Sequence variants of a minibinder against molybdenum cofactor biosynthesis protein B

The target is bacterial molybdenum cofactor biosynthesis protein B: MKAAVLTLSDKGARGEREDGSGPALQNWLAAHEVAIVKSAIVADEHEEIVSILKEWADSGGVDLILTTGGTGVSPRDVTPEATMAVLDRVIPGFGEVMRARSLEKTPHAMISRAIAGIRGRSLIINLPGSPKGAVENIEAVWPAVPHAVEKIQGSTRDCAAPPR

The starting minibinder is: QKKKLKVTSELYDKKTKELLAEEVLEFDASKFNPTYQYLESIGLENVGGYEFIRANKGTINKTRFELIN

In silico complex, binder last:
Amino acid sequence: MKAAVLTLSDKGARGEREDGSGPALQNWLAAHEVAIVKSAIVADEHEEIVSILKEWADSGGVDLILTTGGTGVSPRDVTPEATMAVLDRVIPGFGEVMRARSLEKTPHAMISRAIAGIRGRSLIINLPGSPKGAVENIEAVWPAVPHAVEKIQGSTRDCAAPPR
Amino acid sequence: QKKKLKVTSELYDKKTKELLAEEVLEFDASKFNPTYQYLESIGLENVGGYEFIRANKGTINKTRFELIN
């Protein structure tokens, strides 16, 4: 499995803050035998997020895309909307499990707008912007991720035409 | 068997998409090189390449790391 990690941070993009969540996710993925092929730090700008998600998903070389940051209710938090704009299909269960698991730890999980879904052959999952939150959330949904990627890839190989 | 690590850094204007600067460096791939050690730890040997992107308000910096002979 090949993964890419996208950090959404205005300050990170300007080099004014060290990205902690991207490296934490990359180390976590590597410990789970996932190869990381791409990473990026971009500002919380809708068009920039859409552009890079499309580039990565459409490249054919990325099976899993994890985003970190921009999932709250701040005016600058636009990651879910940018993600929705690129998805072919939403998988509601990922967001549901992540919020349910996070609610056991904090009521602030109620205001998370994280989503997940499919573009082409890629699974895209929104994660919180903190290193601890990002790792806890990917851990919560990880039991389904390898199977979901396999189904997405198998469906693409086995189907001569798009399903209806 | 001795591999090289090729590092390509490109700087683009975000509006015009124009390449503003490019730098290419090559090193021996080595376990004593901290950059190579990190890239190996995230699977560079398995995939042969890794790309990092930083996009700020005026520019996009793309850095590509490749294993070559």

All structures and binding effects described here are computed predictions, and none has been measured.

1. With Y50I/I53V/N56V, computed binding goes down sharply. In the parent sequence, here the starting design, Y50 lies against target I36, V37, K38 and S39 and hydrogen bonds to S39. Binder I53 pairs its backbone with target S39 and I41 and rests on A40, while binder N56 only grazes the surface. The mutant cannot be placed reliably on the target. Losing the tyrosine's ring and hydroxyl is a plausible cause, but the replacements cannot be judged separately.

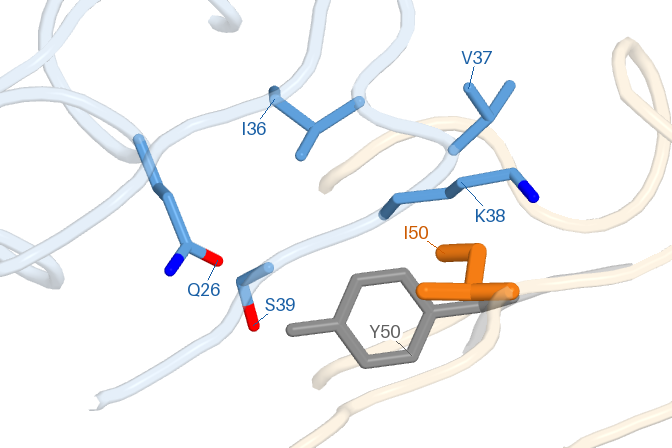
Y50I overlaid on the parent's pose near target Q26 and I36 to S39, with the old side chain gray, the new one orange and target residues blue. The close-ups each come from a single predicted structure, whose polar contacts are dashed; the discussion ignores those that don't recur across predictions.

2. N46R is far inferior by the score. Binder N46 sits in a loop with no lasting target contact, yet the arginine mutant has no dependable binding mode. The contacts do not explain this. Asparagine adopts turn conformations that most residues find costly, so the loop's shape may depend on it.

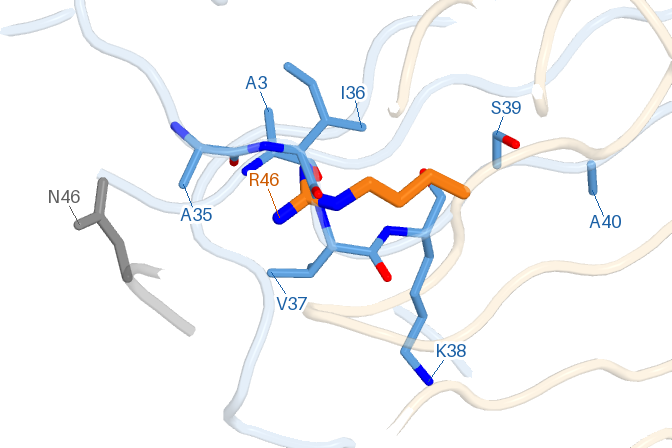
N46R superimposed on the parent's pose, with target A3 and A35 to A40.

3. F52W sends computed binding far down. F52, on the binder's third strand, nestles against target S39, A40 and I41. With tryptophan there, the arrangement of the complex becomes uncertain. The larger indole may not fit where the binder and target strands run so close together.

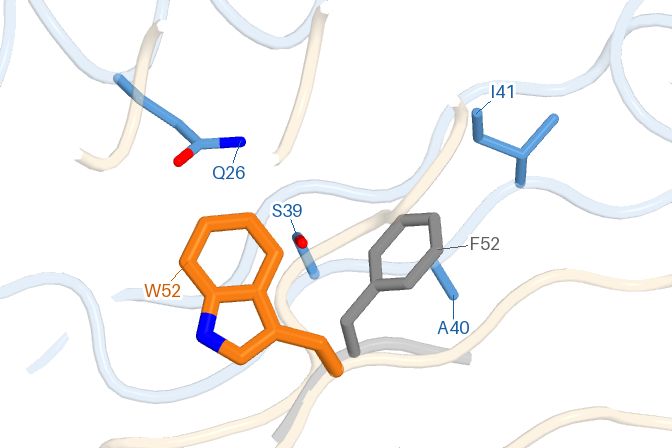
F52W laid onto the parent's pose beside target Q26, S39, A40 and I41.

4. The mutant Y50E/F52K/A55L is also far inferior by the score, so the starting design remains the parent sequence. Charged side chains replace the rings covering target I36 to I41, and leucine replaces the alanine next to target V42. No trustworthy complex emerges. Charges would probably cover this strand poorly, although the share of each replacement is unknown.

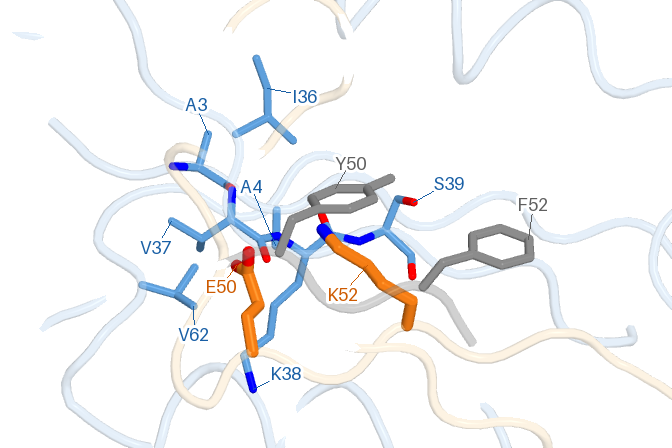
F52K and Y50E overlaid on the parent's pose, with target A3, A4, I36 to S39 and V62.

5. With E40K, computed binding goes up sharply, and this mutant becomes the parent sequence. Position 40 is on the binder's first helix, where neither glutamate nor lysine keeps in touch with the target, so direct contacts offer no explanation. The charge reversal might improve longer-range electrostatics or stabilize the binder's own fold.

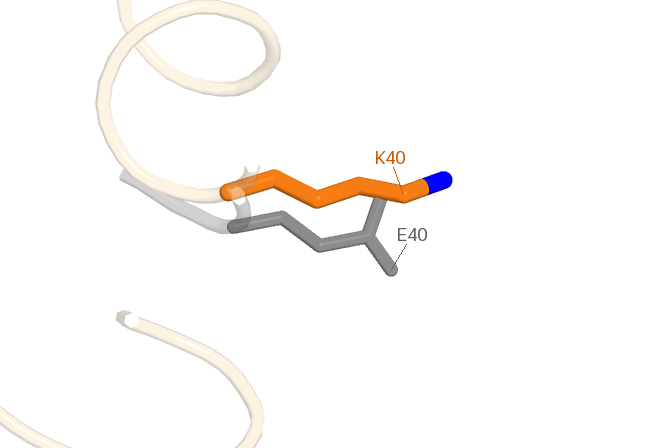
E40K on the binder, with no target residue near enough to draw.

6. A55I is superior by the score and is carried forward. Both residues, on the binder's third strand, make a backbone hydrogen bond with target I41 and lean on target V42. Since the partners stay the same, the gain may come from isoleucine covering the valine more fully. Its beta-branched side chain also suits a strand better than alanine does.

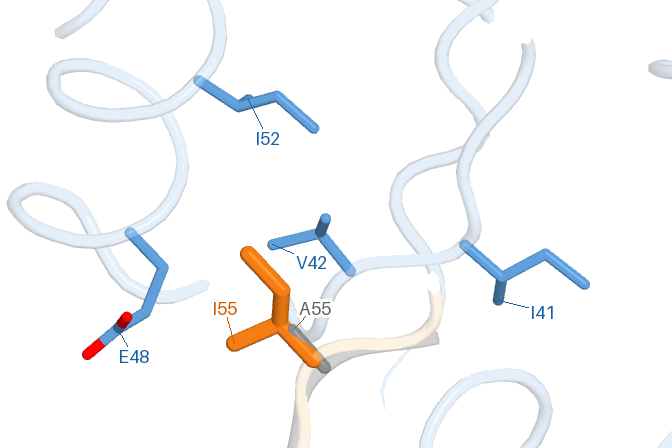
A55I among target I41, V42, E48 and I52.

7. Computed binding goes down steeply with V47W. In the current parent sequence, this loop valine sits against target K2 and V37. Tryptophan still reaches K2 but trades V37 for target A35. That suggests a compact hydrophobic side chain fitted to V37 is worth more than a large ring lying nearby.

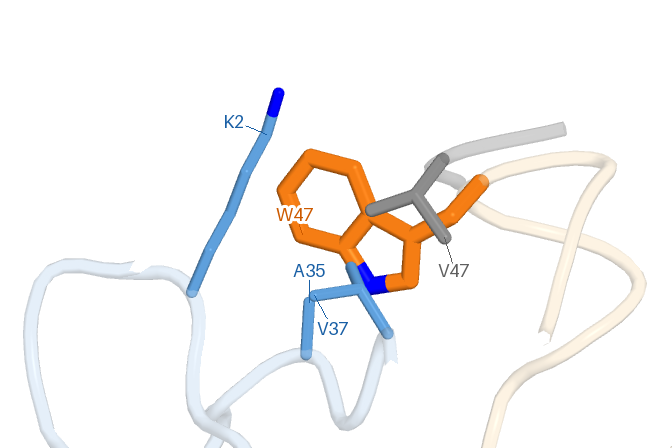
V47W with target K2, A35 and V37.

8. S41D leaves computed binding about the same and is not kept. S41, on the binder's first helix, only brushes target N27 and A30, and aspartate retains a faint contact with A30. This spot on the rim apparently tolerates a small charged residue without profiting from it.

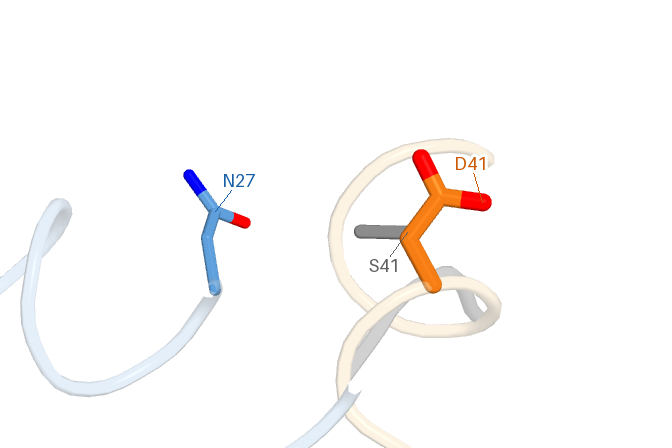
S41D next to target N27.

9. By the score, E51G is far inferior to the parent sequence. Binder E51 pairs its backbone with target V37 and S39 and forms a salt bridge with target K38, though it also lies near the like charge of target E55. The glycine mutant finds no convincing position on the target. Glycine removes the salt bridge and probably loosens the strand, which would outweigh any relief from repulsion.

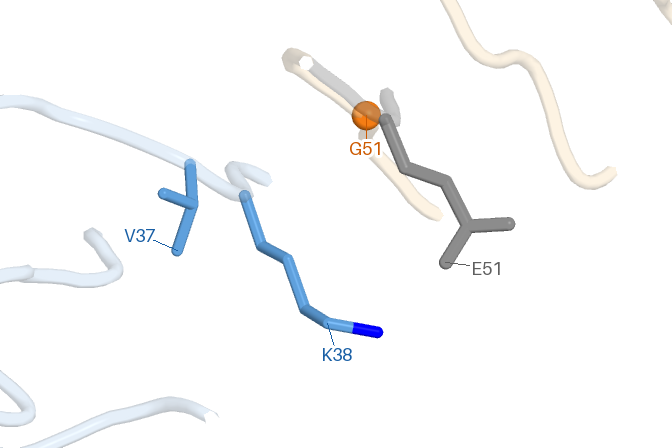
E51G superimposed on the parent's pose, with target V37 and K38.

10. G48P takes computed binding down by a wide margin. Neither residue at this loop position holds a contact with the target, but other parts of the binder let go. I42 loses its backbone hydrogen bond and packing with target I36, and V47 loses target K2. Proline's restricted backbone likely reshapes the loop and displaces these neighbors.

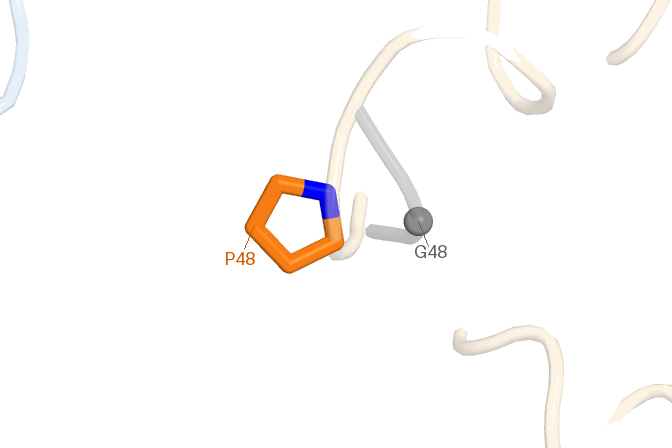
G48P on the binder, with no target residue within drawing distance.

11. A21K/N56S/T63I is superior by the score, and all three replacements enter the parent sequence. Where binder N56 only skims target A13, S56 hydrogen bonds to that residue's backbone. Positions 21 and 63, on the binder's second and fourth strands, make no persistent target contact before or after. The new hydrogen bond is the most visible explanation, but no mutant isolates it, and the other replacements could help through the fold.

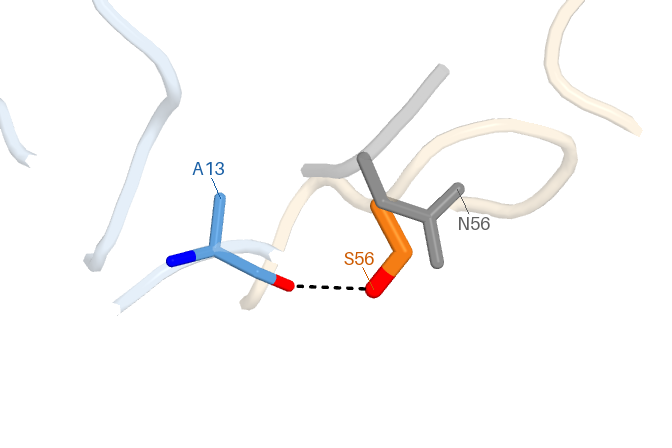
N56S beside target A13.

12. With F52Y, computed binding goes down. The tyrosine stays against target S39 and I41 but loses the contact that phenylalanine makes with target A40. The added hydroxyl may shift the ring or be awkward to bury. Together with F52W, this suggests a site with little room for anything beyond a plain phenyl ring.

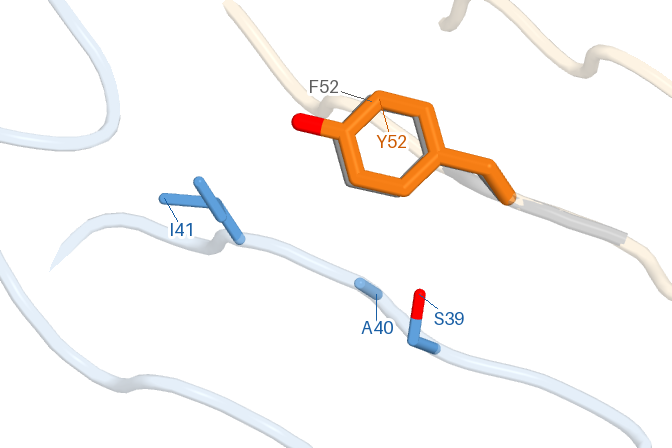
F52Y with target S39, A40 and I41.

13. Y50H comes out far inferior by the score. The binder's tyrosine spans target I36 to S39 and hydrogen bonds to S39, whereas the histidine mutant has no well-defined bound position. A smaller, more polar ring probably cannot supply the same coverage and reach. This single replacement shows that position 50 matters in its own right, consistent with the mutants containing Y50I and Y50E.

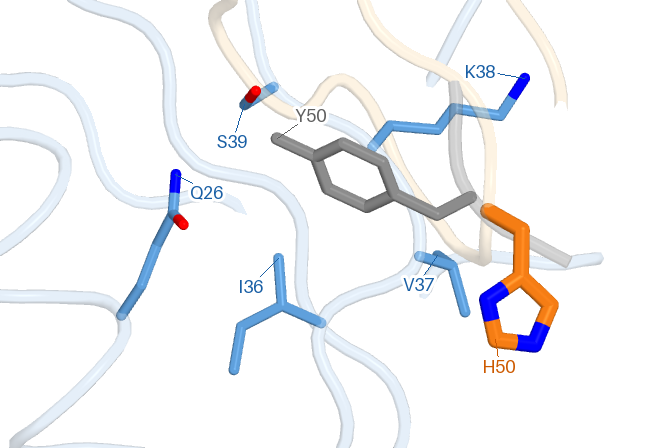
Y50H laid onto the parent's pose near target Q26 and I36 to S39.

14. Computed binding goes far down with I42G. I42, on the binder's first helix, presses against target Q26 and I36 and makes a backbone hydrogen bond with I36. Glycine has only glancing contacts with target A30 and V34 to I36. Binder Y38 also loses its hydrogen bond to target Q26, and binder E51 no longer sits near target E55. These wider changes suggest that the isoleucine helps seat the whole helix.

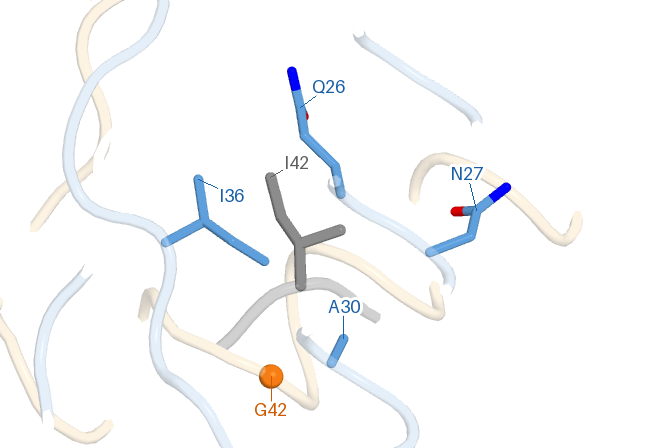
I42G with target Q26, N27, A30 and I36.

15. F32N/R54Y/I55S is much inferior by the score. Binder R54 hydrogen bonds to the backbone of target G12, while Y54 bonds to the backbone of target A13 and lies against it. Binder S55 gains a hydrogen bond to target E48 but gives up the isoleucine's pairing with target I41 and packing against V42. Elsewhere, binder I53 picks up target I52, and binder S56 loses its bond to A13. The new contacts seem not to repay the lost strand pairing, though F32N, in a loop with no regular target contact, could also harm the fold.

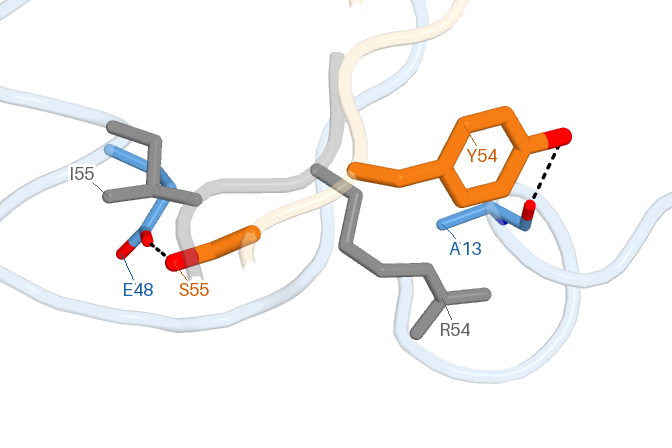
R54Y and I55S with target A13 and E48, the parent binder overlaid on the mutant's pose.

16. S41A brings computed binding down. Serine and alanine both make only marginal contact with target A30, so the contacts do not account for the difference. Because aspartate is tolerated here, the position may prefer a polar side chain, perhaps for its interactions with water.

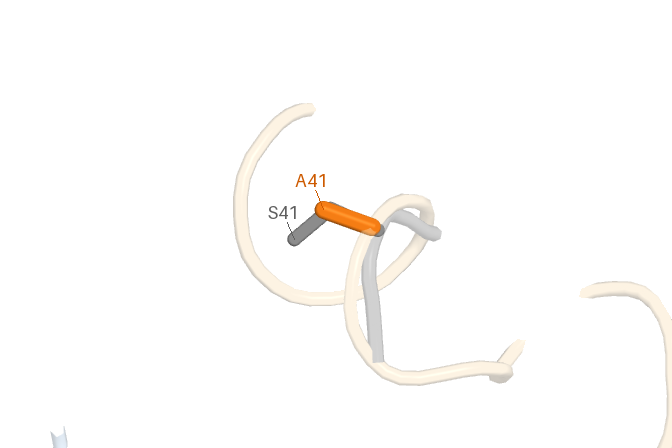
S41A on the binder, with no target residue close enough to show.

17. The mutant K14M/Y38F/S56Y is far inferior by the score, and the parent sequence stands. Binder M14 touches target E48 but cannot form the lysine's salt bridge. Binder F38 lacks the hydroxyl for bonding to target Q26 and now hardly reaches Q26 and N27. Binder Y56 rests against target A13 and R14 without the serine's hydrogen bond. Each replacement gives up a polar interaction, which probably explains the loss, but their individual costs are unresolved.

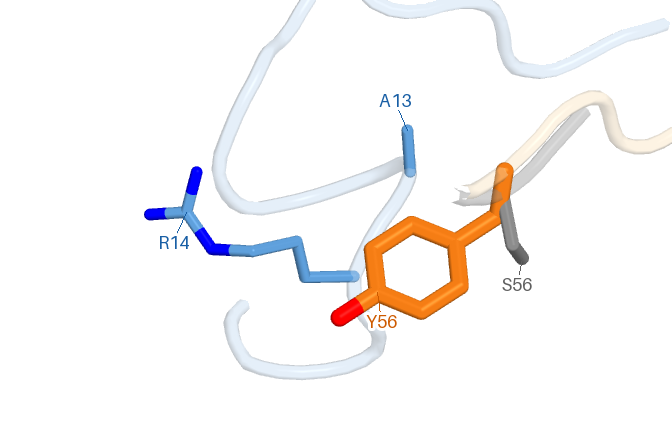
S56Y beside target A13 and R14.

The best design overall is mutant 11, which carries A21K/E40K/A55I/N56S/T63I relative to the start. Its computed binding is far higher than that of the starting design, and its interface is predicted with confidence.

Its sequence is: QKKKLKVTSELYDKKTKELLKEEVLEFDASKFNPTYQYLKSIGLENVGGYEFIRISKGTINKIRFELIN

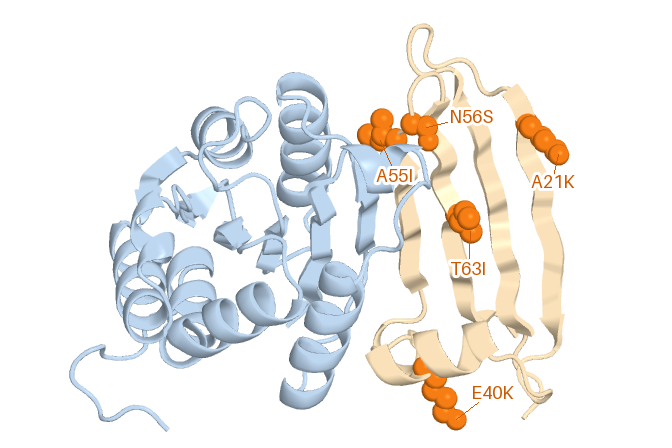
The whole final complex, with the target pale blue, the binder pale orange and side chains that differ from the start as orange spheres.

The predictions favor a binder that lays a strand along target V37 to I41, paired through the backbones of binder positions 51, 53 and 55. On that strand they favor tyrosine at 50 for coverage and a hydrogen bond, glutamate at 51 opposite target K38, phenylalanine at 52, and isoleucine at 55 against target V42. Binder I53 rests on target A40, though it is never varied alone. Beside the strand, aliphatic side chains suit binder position 42, against target Q26 and I36, and position 47, against target K2 and V37.

Around this core, the best design has salt bridges from binder K14 and K62 to target E48 and E55. It also has hydrogen bonds from binder Y38 to target Q26, and from binder R54 and S56 to the target backbone at G12 and A13. None of these is tested in isolation. Among binder positions with little or no contact, the predictions prefer lysine to glutamate at 40, a small polar residue at 41, and the original N46 and G48. They disfavor glycine at 42 or 51, proline at 48, larger rings at 47 or 52, loss of the tyrosine at 50, and combined replacements that strip polar interactions from the rim.